The starting design is a 67-residue minibinder against the ribonuclease VapC from a Chloroflexota bacterium. All structures here are computed, and each effect on binding is a judgment drawn from a predicted interface, not a measurement.

Target: MLFVDTGALFALMVRDDANHPDAVRAEAEVRNRGEQVWTIDPVLTELWLLLRREIGVIRSDVLVAGVLDRGVRREALEDQDFTRAWQLGRQWADQNFSLTDRQAFAVLERTRRQRAWSYDNDFAVIRLGPGRDRALDLVR

Starting design: RDVDPGRRALKEAADLLEEIYEAGIPPDLRADFDALYRMVVPNRPTVGTPEFNRRLAALRAAWERSR

Modelled complex:
């Protein structure tokens, strides 16, 4: 199961993004594998806010709805994920992890999933588990 | 390269709805606006259906008269 972050979805949608060519290739490879792609609601909200700046409210609604229509699953956040996100902020105090990223890390940890589609260095830096010893398997 | 007809229809609907939204939805177009919006925003495969095409064409024509 492959997590997708805001930057990867934005790169796929926005032709001028520096990661657009890589995102188009990665999307084709993910489709050929038949791997289930998933994300969290904070990512979709963040994506909408970025898109709205570029293309307006209605077009952003349509594009974000299209992510779900193409089969990206929403993983529900649980109360413990938010509690864990606060702990991750303290544990990684010298990193500038966004609250969105910390929530994603909490869900990845809880679900024991390790595959992530992201161009953000935070996803390369994070280590999951009680021993902080599990790196993510990144798609780029 | 040719665009998938469903993708083109979706883009046309989104562009029209955005234009109306930015100008301010006329009260007499509100119901038609909402009907088309519900066909393109919910995660459903309704784009490109005969009903979708009829609603898109009708809203466009009414908007052009209202504008």
């Amino acid at each position: 199961m492959l997590f997708v972050d805001t930057g990867a979805l934005f790169a796929l949608m926005v032709r001028d993004d520096a990661n657009h060519p890589d995102a188009v290739r990665a999307e084709a490879e993910v489709r050929n594998r038949g791997e289930q792609v998933w994300t969290i609601d904070p990512v979709l909200t963040e994506l909408w806010l970025l898109l709205r700046r570029e293309i307006g409210v209605i077009r952003s609604d349509v594009l974000v709805a299209g992510v779900l229509d193409r089969g990206v699953r929403r993983e529900a956040l649980e109360d413990q994920d938010f509690t864990r996100a606060w702990q991750l902020g303290r544990q990684w105090a010298d990193q500038n992890f966004s609250l969105t990223d910390r929530q994603a890390f909490a869900v990845l940890e809880r679900t024991r999933r390790q595959r992530a589609w992201s161009y953000d260095n935070d996803f390369a830096v994070i280590r999951l588990g009680p021993g902080r010893d599990r790196a993510l398997d990144l798609v780029r | 390269r040719d665009v998938d007809p469903g993708r083109r229809a979706l883009k046309e609907a989104a562009d029209l709805l955005e234009e109306i939204y930015e100008a301010g939805i006329p009260p007499d177009l509100r119901a038609d606006f909402d009907a088309l919006y519900r066909m393109v925003v919910p995660n459903r495969p309704t784009v490109g259906t005969p009903e979708f095409n009829r609603r898109l064409a009708a809203l466009r024509a009414a908007w052009e008269r209202s504008r």

The binder lays two helices against the target. Its L10, A14 and V40 pack on target V62, and its L17, Y21 and Y37 on target I58. Binder E18 hydrogen-bonds to the backbone of target V57, I58 and R59, while binder D15 forms a salt bridge with that arginine. Binder Y37 and V41 meet target D61, and binder N43 reaches target L68 and D69.

All edits are to the binder, and each trial is compared with the parent sequence, the best design up to that point.

## Trial 1: P5L + L17A

P5, in the N-terminal loop, has no stable target contact, and L17, in helix 1, packs on target I58. Introduced into the parent sequence, P5L + L17A produces a predicted gain in binding, and both edits are carried forward. L5 packs on target R59 and L63, and binder R1 now reaches target V14 and D16. A17 only grazes target I58, so the gain probably comes from leucine anchoring the loop, although neither edit is tested alone.

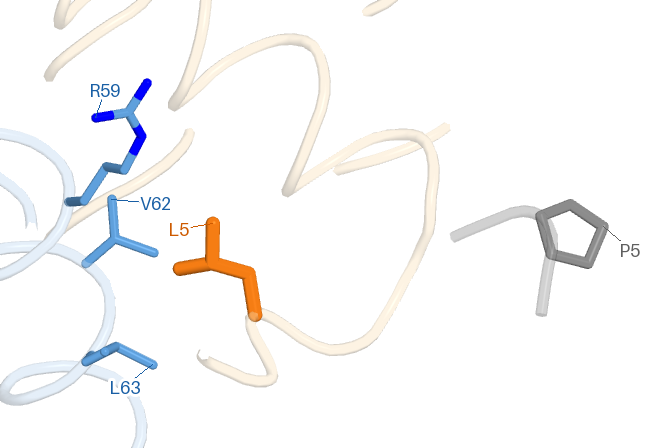
P5L near target R59, V62 and L63, with the old binder laid onto the new pose (old side chain gray, new orange, target residues blue). Throughout, dashed lines are the polar contacts of just the one model drawn; the description keeps to bonds found in a majority of the models.

## Trial 2: V3T + V41L

Loop residue V3 packs on target I55 and L63, and V41, in helix 2, on target D61 and V62. The V3T + V41L variant is predicted to bind far worse and is dropped. T3 keeps the packing and adds a backbone hydrogen bond with target R15, but L41 merely brushes target A65, and binder R44 stops packing on target D69. Leucine may fit poorly where valine sat, and threonine brings a hydroxyl into a nonpolar patch.

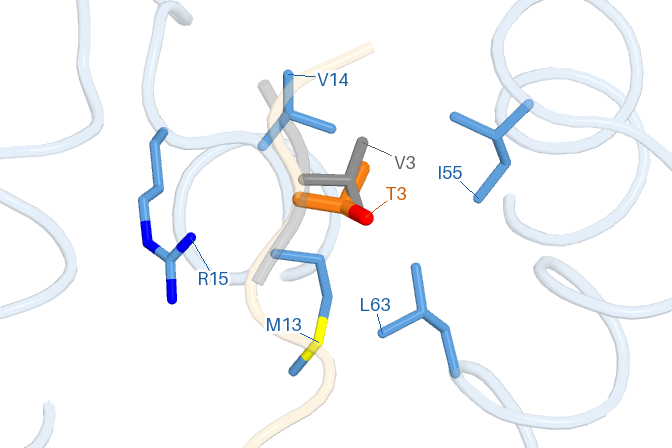
V3T with target M13, V14, R15, I55 and L63.

## Trial 3: R1K + A17L

R1 packs on target V14, D16 and E54 and forms salt bridges with target D16 and D17; A17 hardly reaches target I58. Within the binder, the R1K + A17L change increases predicted affinity and enters the parent sequence. The restored L17 packs on target I58 again, and binder D2 gains a backbone hydrogen bond with target D16. K1 retains target V14 and E54 without the salt bridges, which suggests that these matter less than covering I58.

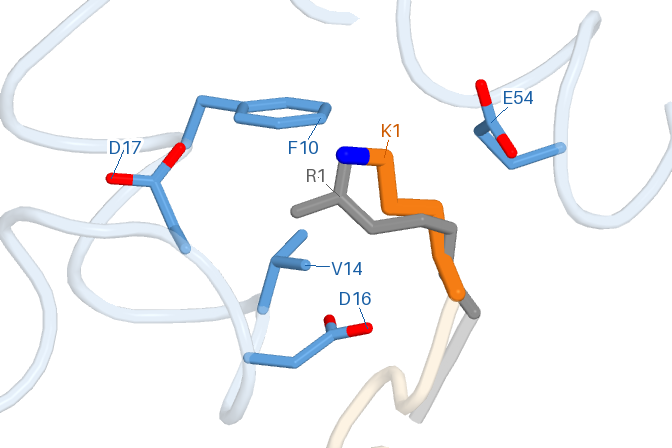
R1K with target F10, V14, D16, D17 and E54.

## Trial 4: D4E + L10T

Loop residue D4 pairs backbone to backbone with target M13 and forms a salt bridge with target R15. L10, in helix 1, packs on target V62. In the parent sequence, D4E + L10T produces a predicted loss in binding. E4 preserves the aspartate's interactions, whereas T10 scarcely touches target V62. The shorter, more polar threonine is the likelier cause.

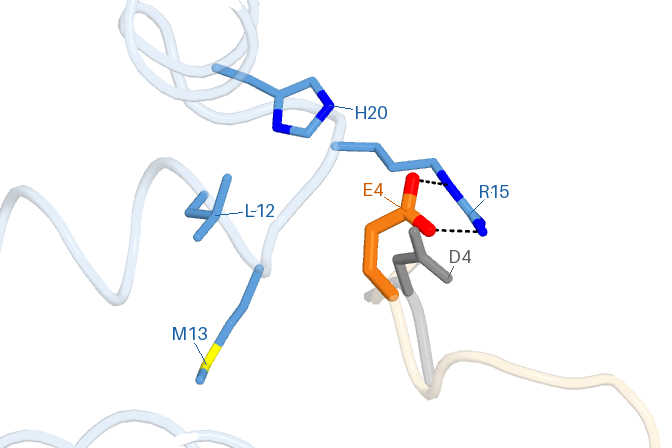
D4E with target L12, M13, R15 and H20.

## Trial 5: D2E + Y21D

Loop residue D2 holds target R15 through backbone pairing, packing and a salt bridge, and has a backbone hydrogen bond with target D16. Y21, in helix 1, packs on target V57 and I58. The D2E + Y21D variant is dropped, with far weaker predicted binding. E2 keeps target R15, but loses the bond to target D16 and sits close to its like charge. D21 loses target V57 and puts a carboxylate against target I58. Both placements of charge are plausibly costly.

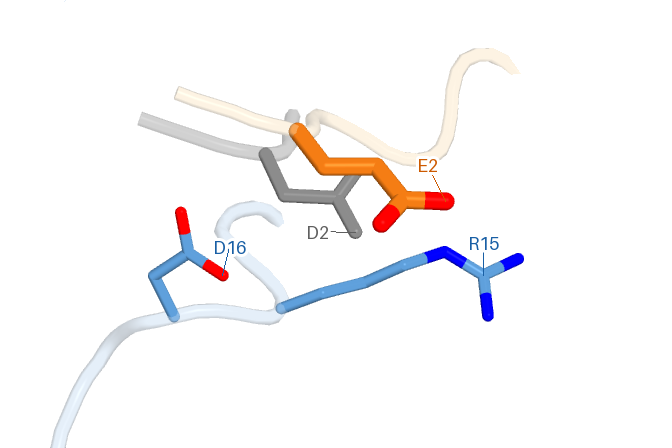
D2E with target R15 and D16.

## Trial 6: D2F + E18Q

D2 engages target R15 and D16, while E18, in helix 1, caps the backbone of target V57 to R59. The D2F + E18Q change decreases predicted affinity. Q18 reproduces the glutamate's contacts, but F2 finds no lasting partner and binder D4 lets go of target R15. A loosened N-terminal loop may explain the loss, though the missing charge at position 18 could contribute.

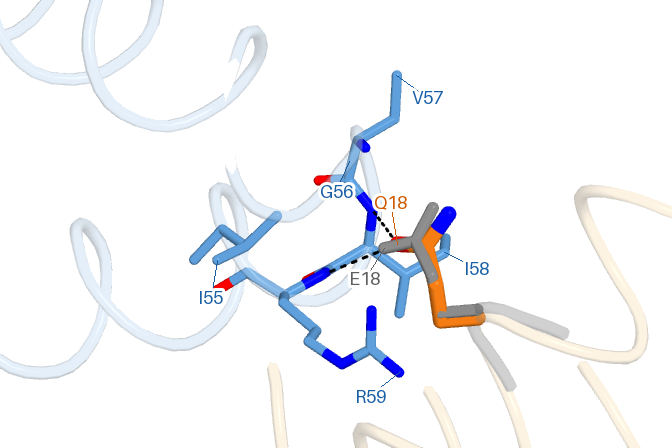
E18Q with target I55, G56, V57, I58 and R59.

## Trial 7: K1M + P42M

K1 packs on target V14 and E54, and P42, in helix 2, only skims target D69. Introduced into the parent sequence, K1M + P42M produces a computed gain in binding, and both edits are kept. M1 adds packing on target F10. Binder V3 gains target L63 and a backbone hydrogen bond with target R15, and binder L5 gains target V62. The flexible, nonpolar M1 probably seats the loop better. M42 has no persistent contact, but an indirect effect of replacing proline remains possible.

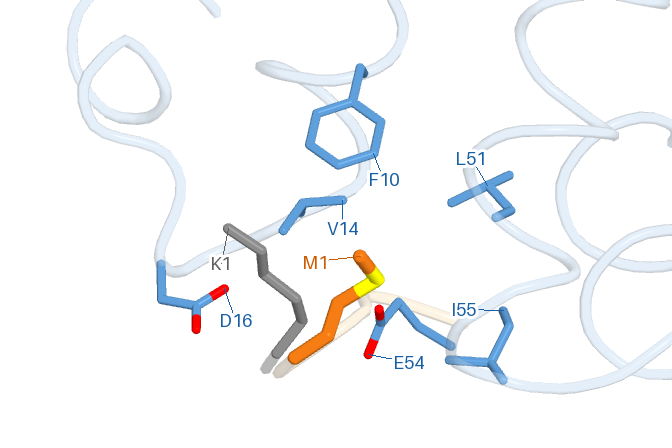
K1M with target F10, V14, D16, L51, E54 and I55.

## Trial 8: D2Q + V3L

D2 is charge-paired with target R15, and V3 rests on target I55 and L63. The D2Q + V3L variant binds worse in the prediction and is dropped. Q2 keeps only the backbone pairing with target R15. L3 packs as valine did but loses its hydrogen bond, and binder L5 leaves target R59 and V62. Lost charge and altered shape may both unsettle the loop.

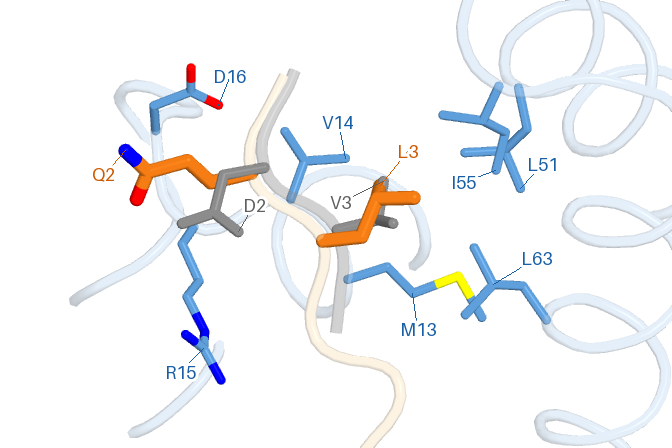
D2Q + V3L with target M13, V14, R15, D16, L51, I55 and L63.

## Trial 9: M1I + Y37P

M1 packs on target F10, V14 and E54. Y37, in helix 2, packs on target I58 and D61 and hydrogen-bonds to the latter. The M1I + Y37P change sharply decreases predicted affinity. The complex cannot be modelled reliably, so no new contacts can be assigned. Proline removes the tyrosine's ring and hydroxyl and tends to break helices, making it the stronger suspect.

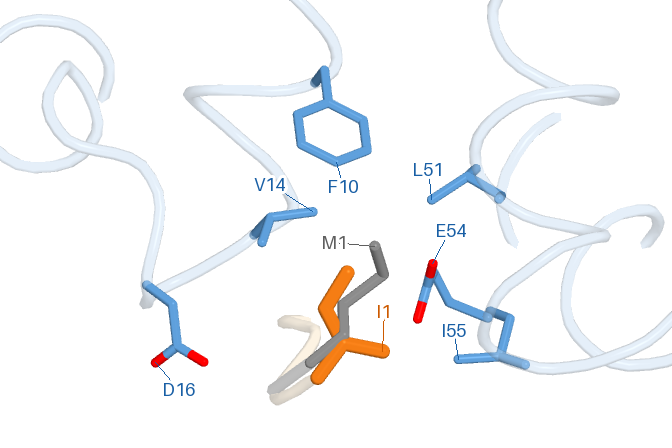
M1I with target F10, V14, D16, L51, E54 and I55.

## Trial 10: D2N + E18D

D2 forms a salt bridge with target R15, and E18 hydrogen-bonds to the backbone of target V57 to R59. Placed in the parent sequence, D2N + E18D produces a predicted loss in binding. N2 stays against target R15 without the salt bridge. D18 gains a salt bridge with target R59 but forfeits the backbone hydrogen bonds, presumably because it is too short to reach.

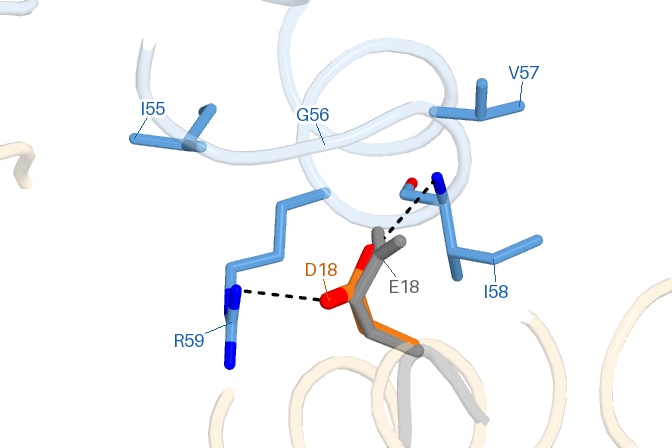
E18D with target I55, G56, V57, I58 and R59.

## Trial 11: V3I + R44A

V3 packs on target I55 and L63. R44, in the loop after helix 2, hydrogen-bonds to the backbone of target V62, packs on target A65 and D69, and forms a salt bridge with D69. The V3I + R44A variant is expected to bind worse and is dropped. I3 adds target V14 but loses the hydrogen bond with target R15, and A44 retains only packing on target D69. The extra nonpolar contact apparently cannot offset the lost polar ones.

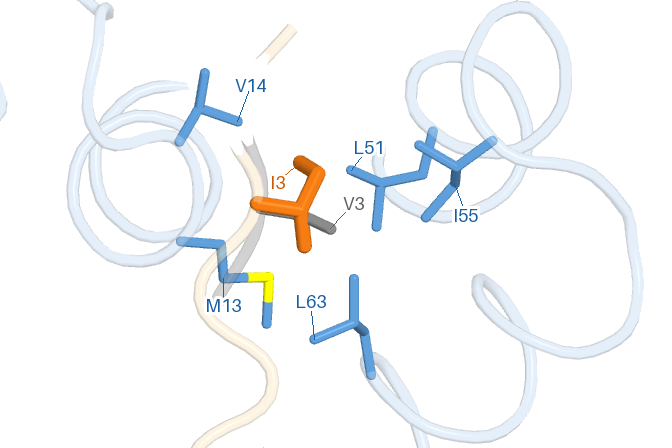
V3I with target M13, V14, L51, I55 and L63.

## Trial 12: D2I + R44A

D2 and R44 form salt bridges with target R15 and D69, respectively. Within the binder, the D2I + R44A change lowers modelled affinity. I2 preserves the aspartate's packing and backbone bonds, and A44 still touches target D69, but neither can pair charges. This suggests that proximity alone is not enough at one or both sites.

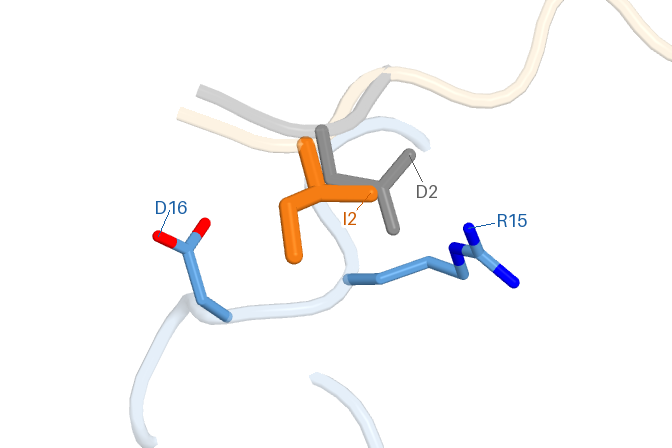
D2I with target R15 and D16.

## Trial 13: V3A + D15F

V3 sits on target I55 and L63, and D15, in helix 1, forms a salt bridge with target R59. Introduced into the parent sequence, V3A + D15F produces a large predicted loss in binding. A3 keeps only target I55. F15 packs on target R59, while binder E18 ceases to. Alanine probably underfills its site, and an aromatic ring seems a poor substitute for the charge pair.

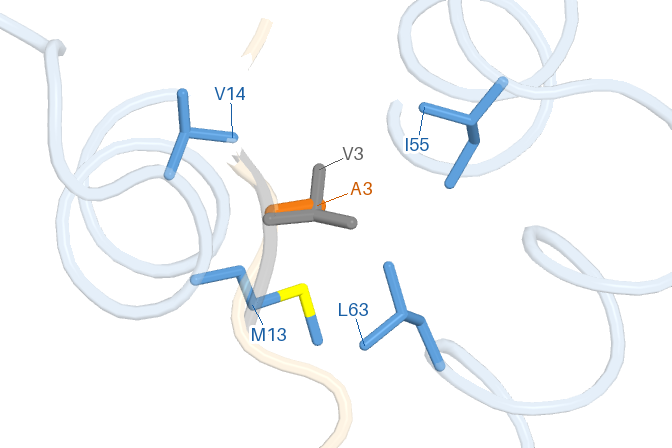
V3A with target M13, V14, I55 and L63.

## Trial 14: D4N + L5S

D4 engages target M13 and R15, and L5 packs on target R59, V62 and L63. The D4N + L5S variant is dropped, as its predicted binding is weaker. Neither new residue holds a stable contact, and binder M1 also leaves target F10, V14 and E54. Removing a charge and a hydrophobic anchor together appears to release much of the loop.

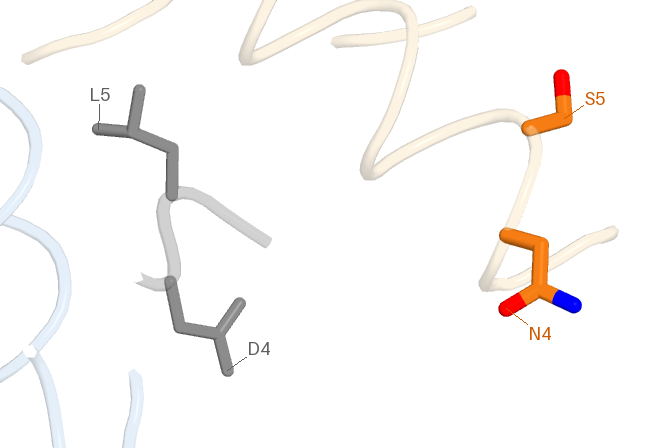
D4N + L5S, with the old binder laid onto the new pose and no target residue near enough to draw.

## Trial 15: D2L + R44A

D2 contacts target R15 and D16, and R44 spans target V62, A65 and D69. The D2L + R44A change decreases computed affinity. L2 only brushes target M13 to R15, binder V3 and D4 lose their interactions with R15, and A44 again merely packs on target D69. The aspartate may help hold its neighbors in place, although isoleucine disturbed them less.

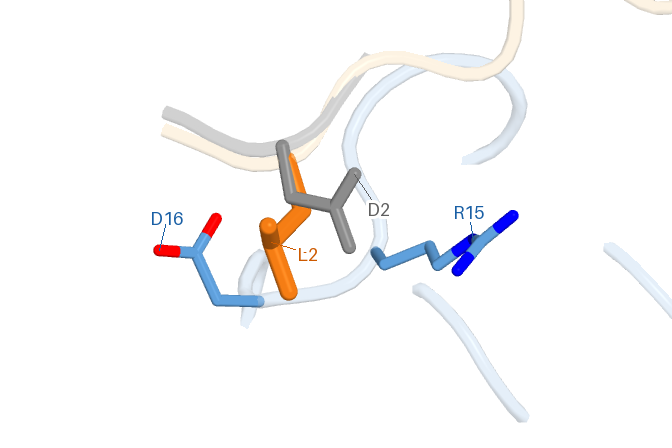
D2L with target R15 and D16.

## Trial 16: V3T + R44I

V3 packs on target I55 and L63, and R44 makes polar contacts with target V62 and D69. In the parent sequence, V3T + R44I produces a predicted loss in binding. T3 keeps the valine's contacts. I44 packs on target A65 and D69 but has neither the hydrogen bond nor the salt bridge. As with alanine, the missing guanidinium group is a likely cost, though threonine may share responsibility.

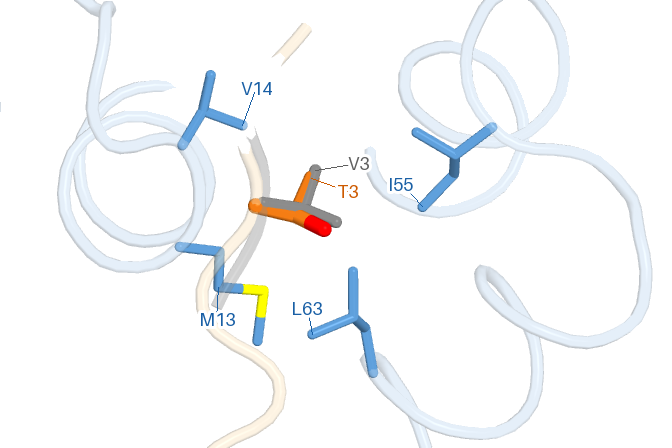
V3T with target M13, V14, I55 and L63.

## Trial 17: M1K + E18F

M1 packs on target F10, V14 and E54, and E18 lies along target G56 to R59, bonding to the backbone. The M1K + E18F variant is predicted to bind much worse and is dropped. K1 gives up target F10, F18 touches only target R59, and binder L17 comes off target I58. Lysine was tolerated in an earlier parent sequence, so the bulky ring, which cannot accept the backbone hydrogen bonds, probably accounts for most of the loss.

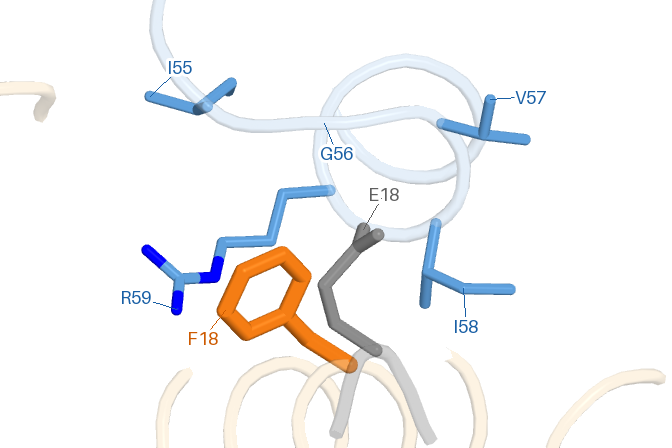
E18F with target I55, G56, V57, I58 and R59.

## Final design and target preferences

The best design comes from trial 7 and differs from the start by R1M + P5L + P42M. Its interface is modelled with confidence, and its predicted binding is far better than that of the start.

Final design: MDVDLGRRALKEAADLLEEIYEAGIPPDLRADFDALYRMVVMNRPTVGTPEFNRRLAALRAAWERSR

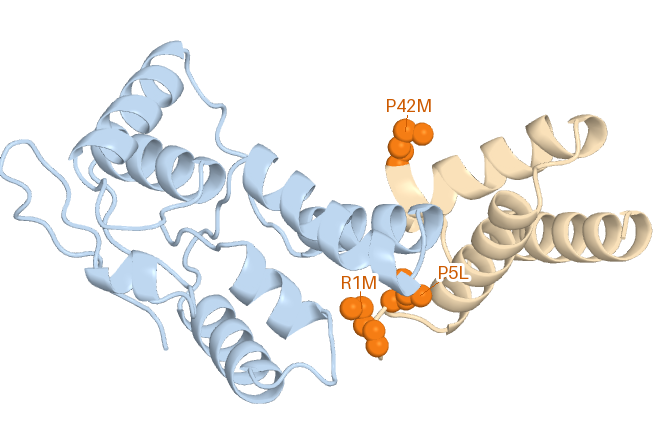
The whole final complex, with the target pale blue, the binder pale orange and side chains that differ from the start as orange spheres.

Because edits came in pairs, preferences at single positions are inferences. The predictions favor nonpolar cover over the target's hydrophobic surface: binder L17, Y21, F33 and Y37 around target I58, and binder L10, A14 and V40 on target V62. They also favor an anchored N-terminal loop, with methionine at position 1 against target F10 and V14, valine at 3 against target I55 and L63, and leucine at 5 against target R59, V62 and L63.

Around this core, the favored polar side chains are matched in charge and reach: aspartates at binder positions 2 and 4 for target R15, aspartate at 15 for target R59, and arginine at 44 for target D69. Position 18 appears to need a hydrogen-bond acceptor as long as glutamate to reach the backbone of target V57 to R59. The predictions argue against trading these polar contacts for bulk, putting small polar residues at positions 5, 10 or 21, enlarging V41, and placing proline at position 37 in helix 2.